Substitutions in a minibinder against a bacterial AAA family ATPase

The target was a bacterial AAA family ATPase.

Target sequence: MSVPGIIVVTGASGSGKTATVRALEARALPGVRCYYFDAVGVPSAADRGSGGPEGWQAVTTKDWLSRLAADPDGAEVYVLDGQTRPSFVRSAVEGTRTALVRIVLLDCAPGVRHARLVGPRRQPELSNSRMDCWAAYLRGQADALNLPIIDTSNLGIDAAVDALVGHVQQVRAERPAAEQQARADRLDASRSA

Starting binder sequence: MEFDFEEFEDEGGFFSDLEEFIKELEKDIKRFAKNFGLSPEQLRKFRKHVLKAIERLEKELKK

Predicted structure:
């Protein structure tokens, strides 16, 4: 009946992605529900088989979009903390015909990511050249697709959440037009059949 | 001032071999550019951040 908005938040380890979505959830905004991509578990390298992280991520991205588009909670906006890449979200939107999806990248300077991982978090094993390259890859996709970026390099958690709330409210405001378009598309399809 | 970092340790770790990681990343870059019909300007924006990171990884292969 209605078209929920879906925001997929992406970002590499140390960008502040999960912390920001959890803090958003803690604000208990009316009509907003938060989900976490890796709540279903991440397969071990052995269990992922020859398809590697690409295969698992692409399928799981599509499954998440299908699930949230079905509006499981009667919410206005769903926010997904996504362990995925922008290209996989765009492909999943096309394949599921999900009407209202926004991708937001959380990014930060490599030095800031390093300091967060090795300092207060004591996770130096995540601060390596492969993670730096992964962050650069995600940023490159976001730039190429003109996606919004929340740069957390100089933001505290409250400011990062405020920026994300701005996207939530924009997507909420776009719902009436998306619902009107969805109704029009159904009418055209019934005439063409 | 603490961000709660993800426990996801593994996107980079999915490829235990650094050479394999670089090869798969380069394949995905080409696939991304083709599948989304990137203009030369969009491709330039995409490559802006990635080329530096790949060059650093290639230096590590030469150790």
């Amino acid at each position: 009946m209605s078209v929920p908005g879906i925001i997929v938040v992406t970002g590499a380890s140390g960008s502040g992605k999960t912390a920001t979505v959890r803090a958003l959830e803690a604000r208990a905004l009316p009509g907003v529900r938060c989900y976490y991509f890796d709540a279903v578990g991440v397969p071990s390298a052995a269990d992922r088989g020859s398809g590697g992280p690409e295969g698992w991520q692409a399928v799981t991205t599509k499954d998440w979009l299908s699930r949230l588009a079905a509006d499981p909670d009667g919410a206005e906006v769903y926010v997904l903390d996504g362990q995925t890449r922008p290209s996989f979200v765009r492909s999943a939107v096309e394949g599921t015909r999900t009407a209202l999806v926004r991708i937001v990248l959380l990014d930060c300077a490599p030095g800031v990511r390093h300091a967060r991982l090795v300092g207060p978090r004591r996770q130096p094993e995540l601060s390596n050249s492969r993670m730096d390259c992964w962050a650069a890859y995600l940023r490159g996709q976001a730039d190429a697709l003109n996606l919004p970026i929340i740069d957390t390099s100089n933001l505290g958690i409250d400011a990062a959440v405020d920026a994300l709330v701005g996207h939530v409210q924009q997507v909420r405001a776009e719902r009436p037009a998306a619902e009107q378009q969805a109704r029009a598309d159904r009418l055209d399809a019934s005439r063409s059949a | 001032m603490e961000f709660d970092f993800e426990e996801f340790e593994d996107e980079g770790g999915f490829f235990s071999d650094l050479e394999e990681f670089i090869k798969e990343l380069e394949k995905d870059i080409k696939r991304f550019a083709k599948n989304f019909g990137l203009s030369p300007e969009q491709l330039r924006k995409f490559r802006k951040h990635v080329l530096k990171a790949i060059e650093r990884l290639e230096k590590e292969l030469k150790k």

Every structure described here was a computer model of target and binder, and every binding outcome was a prediction rather than a measurement.

1. The first variant made G12N, F21V and R31L in the starting binder. G12 had no stable contact, F21 lay against target R130 and C133, and R31 formed a salt bridge with target E54. Predicted binding was much weaker than for the start, which remained the baseline. No reliable complex emerged, so the loss of aromatic surface and of a charge pair were only possible explanations.

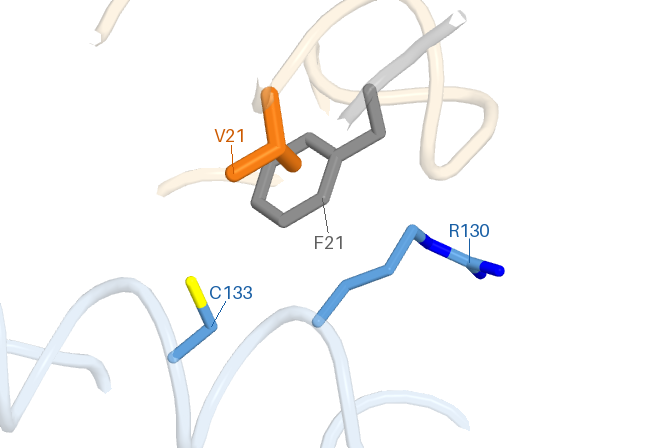
Binder F21V beside target R130 and C133, with the old side chain gray, the new one orange and target residues blue. Throughout, dashed lines are the polar contacts of just the one model drawn; a bond that most other predictions lack is treated as absent in the text.

2. F21W was combined with F36H and Q42V. Besides F21's contacts, these involved F36's packing against target S87, R90 and L145, and Q42's packing and backbone hydrogen bond at target A144. The set was predicted to weaken binding sharply. Again the binder could not be placed reliably, and with changes at separate parts of the interface, none could be singled out.

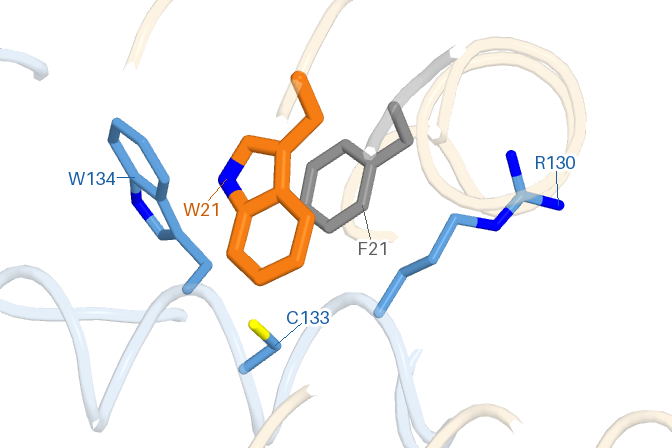
Binder F21W, laid onto the baseline's pose, near target R130, C133 and W134.

3. Next came D28N and N35K. In the binder's first helix, D28 formed a salt bridge with target R85, hydrogen-bonded and packed with target Y137, and sat near the like-charged target E54; N35 had no lasting partner. Predicted binding was much stronger, and this variant became the baseline. In a shifted pose, N28 kept the Y137 packing and K35 hydrogen-bonded to target S91. Relief of repulsion from E54 may have outweighed the lost salt bridge, though the longer lysine could also have contributed.

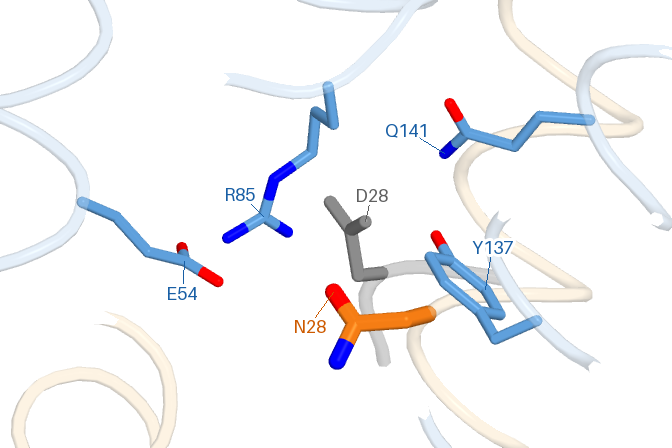
Binder D28N among target E54, R85, Y137 and Q141.

4. This variant carried F14G, F15L and L25I. The binder's loop residues F14 and F15 had no steady contact in the baseline, while L25 rested on target Y137. The substitutions were predicted to strengthen binding and were carried forward. I25 now met target C133, and G14 and L15 stayed free. Elsewhere, binder E2 gained hydrogen bonds to target S87 and Y137, and binder D10 paired with target R130. Shedding unused aromatic rings may have let the loop settle differently.

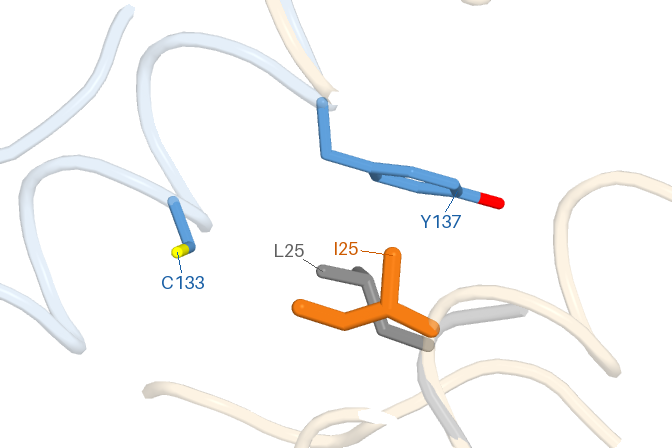
Binder L25I with target C133 and Y137.

5. F3D, F32L and H49D were tried together. F3 made backbone hydrogen bonds to target E54 and R85, F32 packed against target S87, Q141 and L145, and H49 touched target A136 and R139. Binding was predicted to diminish greatly, so the baseline stood. The modeling gave no trustworthy pose. Aspartates near target E54 and D143 could have been repelled, and leucine offered less surface than phenylalanine, but these remained guesses.

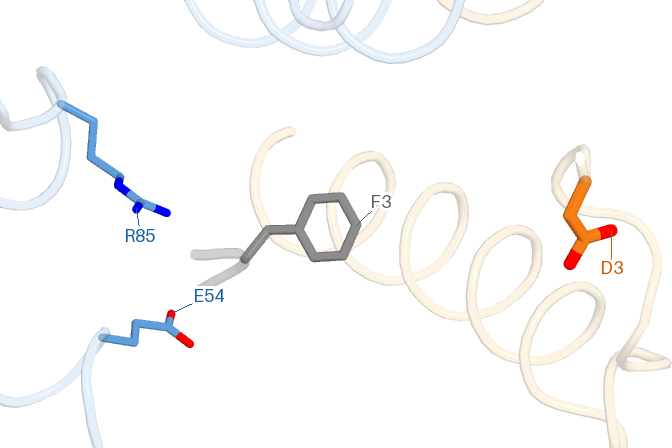
Binder F3D, laid onto the baseline's pose, near target E54 and R85.

6. F32A was joined by F46L and E60R. F32 occupied its site at target S87, Q141 and L145; in the second helix, F46 covered target Y137, G140, Q141 and A144, and E60 hydrogen-bonded to target S129. Predicted binding was far weaker. The pose shifted, A32 lost its hold, L46 no longer reached A144, and R60 only grazed S129. Shrinking both phenylalanines probably left the target's helical surface poorly covered.

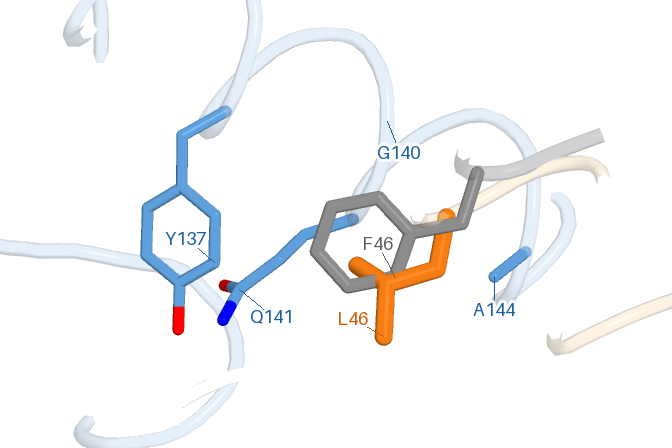
Binder F46L against target Y137, G140, Q141 and A144.

7. The substitutions here were F3E, F32Q and F36Y. F3's backbone bonded to target E54 and R85, while F32 and F36 shared target S87 and L145, with F36 also on R90. They were predicted to weaken binding substantially. As the binder moved, E3 disengaged and Q32 made only glancing contacts. Y36 gained a hydrogen bond to the S87 backbone but left L145. Polar groups seemed a poor trade for nonpolar packing on that leucine.

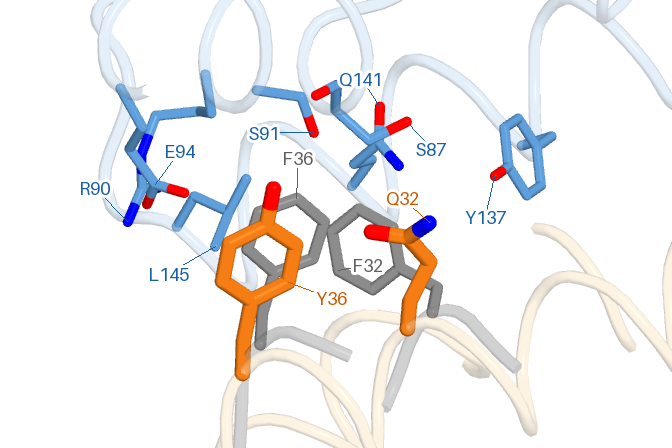
Binder F36Y and F32Q near target S87, R90, Y137, Q141 and L145.

8. N28G, Q42M and V50A altered both helices. N28 lay on target Y137, Q42 hydrogen-bonded to the backbone of target A144, and V50 packed against target A136 and Y137. Much weaker binding was predicted. G28, M42 and A50 merely brushed Y137, A144 and A136, respectively. The smaller residues likely uncovered the tyrosine, methionine could not replace the amide's hydrogen bond, and glycine may also have destabilized the helix.

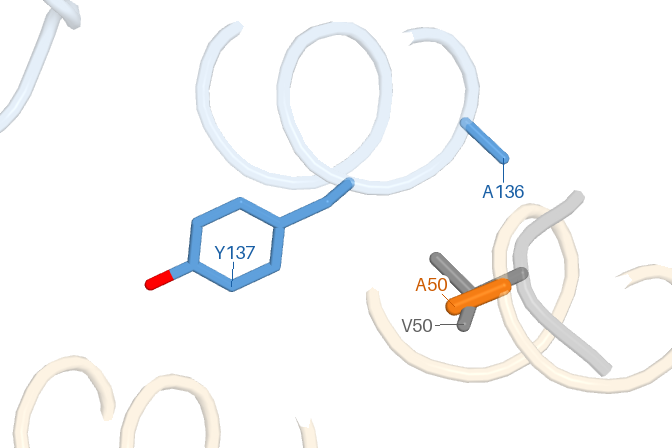
Binder V50A beside target A136 and Y137.

9. D4S accompanied N28D and I29V. D4 touched target P53, and both N28 and I29 packed on target Y137. This combination was predicted to diminish binding markedly. S4 moved to target Q57, V29 stayed on Y137, and D28 regained its salt bridge to target R85 and hydrogen bond to Y137. However, the pose changed and binder E2 lost its contacts with target S87, F88 and Y137. A recovered salt bridge thus did not ensure a better predicted complex.

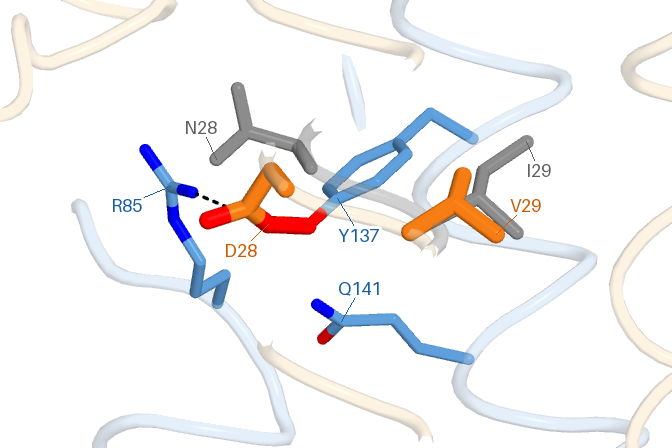
Binder N28D and I29V with target R85, Y137 and Q141.

10. F5Y was paired with A53G. The loop residue F5 lay against target W134, and A53 in the second helix against target C133. Predicted binding was essentially unchanged, and the baseline was kept. Y5 made no persistent contact and G53 scarcely reached C133, while in the shifted pose binder I25 picked up target Y137. Either the lost contacts mattered little or the rearrangement compensated for them.

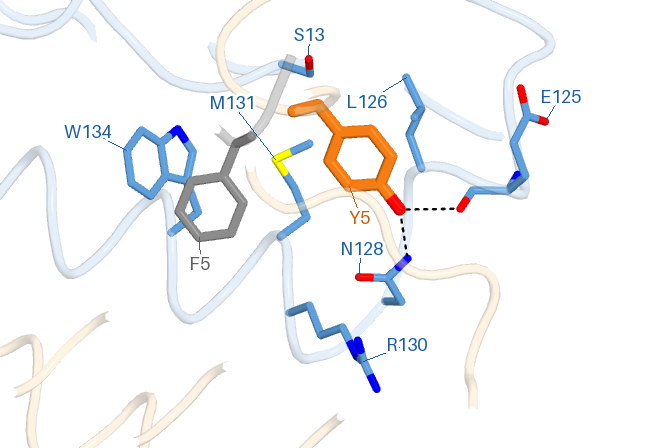
Binder F5Y near target L126, R130, M131 and W134.

11. F5L, F46T and A53H followed. F5 and A53 touched target W134 and C133, respectively, and F46 spanned target Y137, G140, Q141 and A144. The variant was predicted to weaken binding severely. With no dependable pose, the cause was uncertain. Threonine probably could not cover the surface that F46 had, and histidine may have been too bulky for alanine's place.

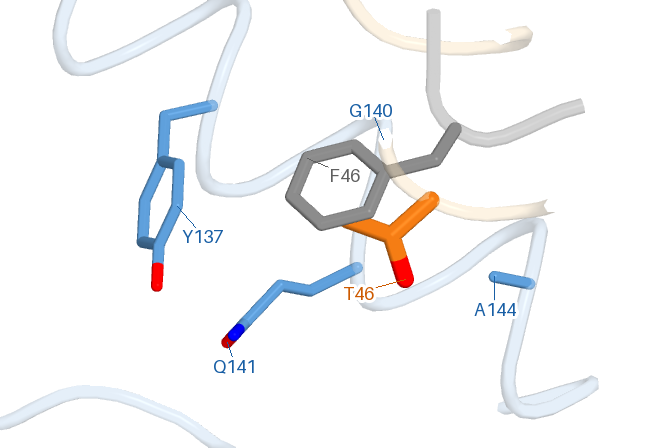
Binder F46T with target Y137, G140, Q141 and A144.

12. F3E, E11K and G13P all fell in the binder's N-terminal loop. F3 made backbone hydrogen bonds to target E54 and R85, whereas E11 and G13 had no regular partners. Predicted binding was stronger, making this the new baseline. E3 was free, but K11 packed against target L126 and M131, and P13 lay on target W134 with a backbone hydrogen bond to R130. In the new pose, binder F8 gained target W56, Q57 and Q83. Proline may have stiffened the loop while providing a ring to pack on tryptophan.

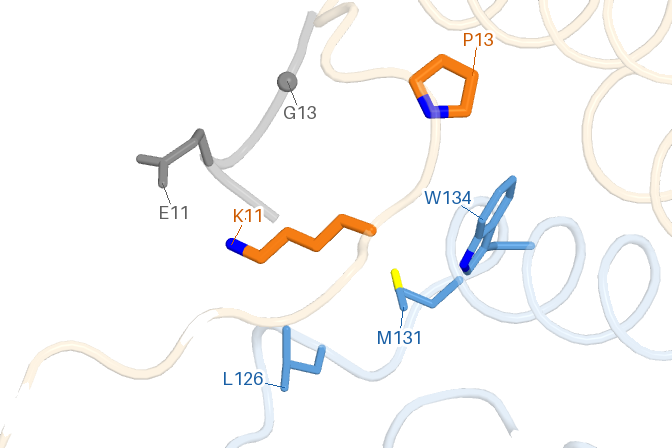
Binder E11K and G13P near target L126, M131 and W134, with the old binder laid onto the new pose.

13. P13G was combined with E24S and F36L. P13 engaged target R130 and W134, E24 had no stable contact, and F36 packed against target S87, R90 and L145. Binding was predicted to be far weaker. The pose shifted, G13 and S24 held nothing, L36 only skimmed S87 and L145, and binder F8 left target W56, Q57 and Q83. A looser loop and a smaller residue at 36 were both plausible causes.

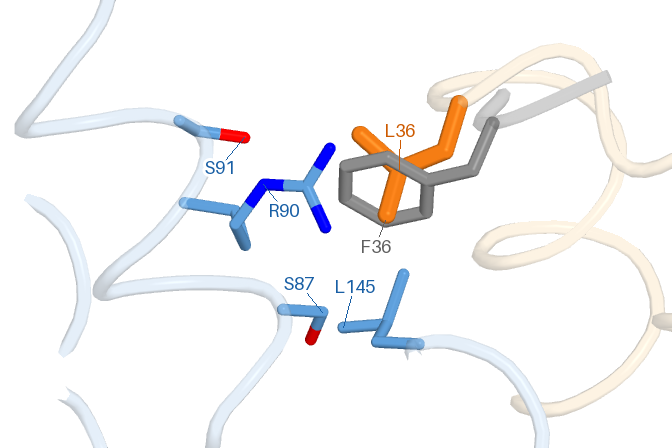
Binder F36L beside target S87, R90, S91 and L145.

14. This variant brought together G12F, N28D and F32L. G12 lightly touched target R85 and W134, N28 lay on target Y137, and F32 met target S87, Q141 and L145. The changes were predicted to diminish binding strongly. F12 made a backbone hydrogen bond to target R130 and D28 again paired with R85, but L32 fell short of L145 and binder F8 left its site as the pose moved. The new polar contacts apparently did not repay the lost packing.

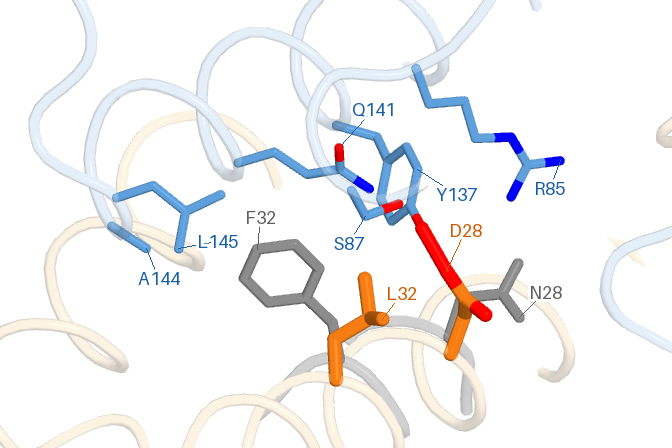
Binder F32L and N28D among target R85, S87, Y137, Q141 and L145.

15. G12V, R56W and E60L were made together. G12 grazed target R85 and W134, R56 had no steady partner, and E60 hydrogen-bonded to target S129. Predicted binding weakened greatly. The binder's V12 and W56 found no lasting contacts, and L60 barely reached target E125, L126 and S129. The pose shifted and binder F8, E9 and D10 each lost contact with part of the target, suggesting that the loop may have needed glycine's small size or backbone freedom.

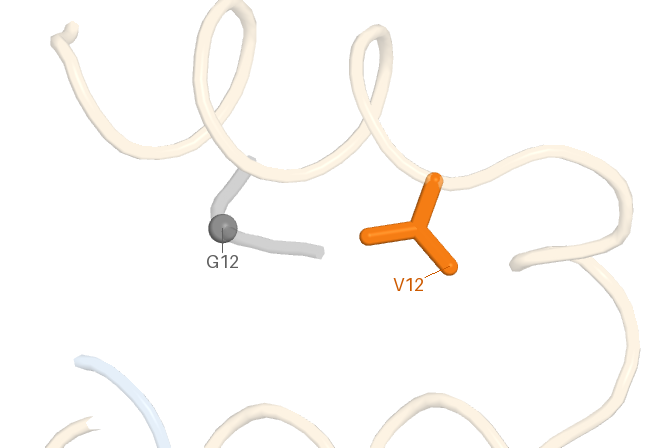
Binder G12V, with the old binder laid onto the new pose and no target residue close enough to draw.

16. E7Q, L18F and I25T changed the loop and first helix. E7 had no stable contact, L18 packed on target R130, and I25 sat against target C133, W134 and Y137. The result was much weaker predicted binding. Q7 brushed target V42 and F18 added C133, but T25 disengaged, and in the shifted pose binder E9 lost target S13, R121 and L126. The smaller, polar threonine probably suited this hydrophobic patch poorly.

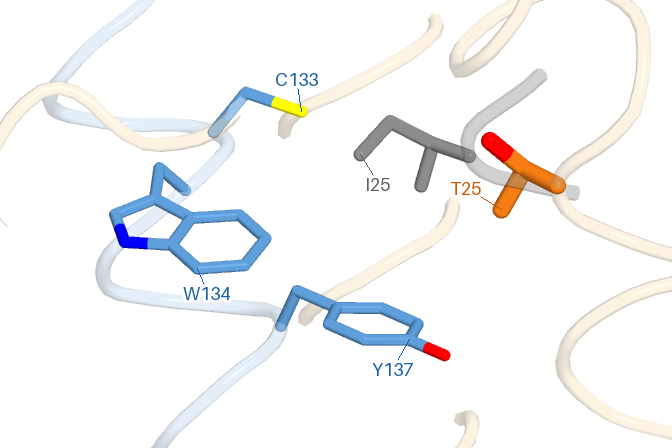
Binder I25T with target C133, W134 and Y137.

The best design overall was variant 12, which carried F3E, E11K, G13P, F14G, F15L, L25I, D28N and N35K. Its modeled interface was confident, and its predicted binding was much stronger than that of the start.

Final binder sequence: MEEDFEEFEDKGPGLSDLEEFIKEIEKNIKRFAKKFGLSPEQLRKFRKHVLKAIERLEKELKK

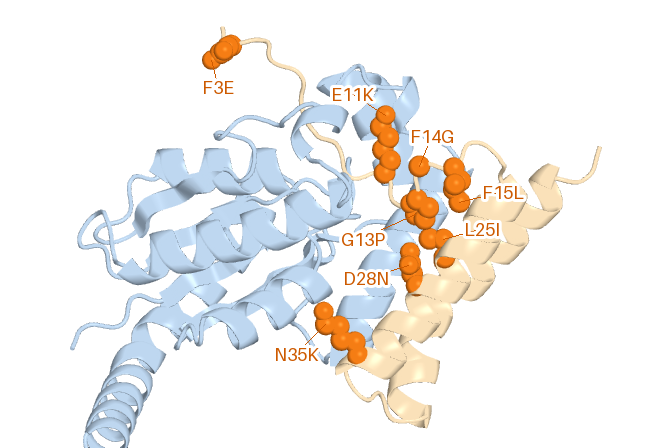
The whole final complex, with the target pale blue, the binder pale orange and side chains that differ from the start as orange spheres.

The predictions favored broad nonpolar coverage of the target surface from R130 to L145, although substitutions always came in groups and no single effect was isolated. Binder F32 and F36 covered target S87 and L145, F46 lay across target Y137 to A144, and F21 met target R130 and C133; every variant replacing one of these phenylalanines fared much worse. Aliphatic side chains at binder 25, 29 and 50 surrounded target Y137. Around this core, the models favored neutral asparagine at binder 28, with K35, Q42 and E60 hydrogen-bonding to target S91, A144 and S129.

In the binder's loop, the favored arrangement had glycine at 12, proline at 13 against target W134, K11 along target L126 and M131, and F8 against target W56 and its neighbors, with acidic E9 and D10 pairing with target R121 and R85. The predictions argued against making the core side chains smaller or more polar, restoring aspartate at 28 for its salt bridge, or enlarging residue 12.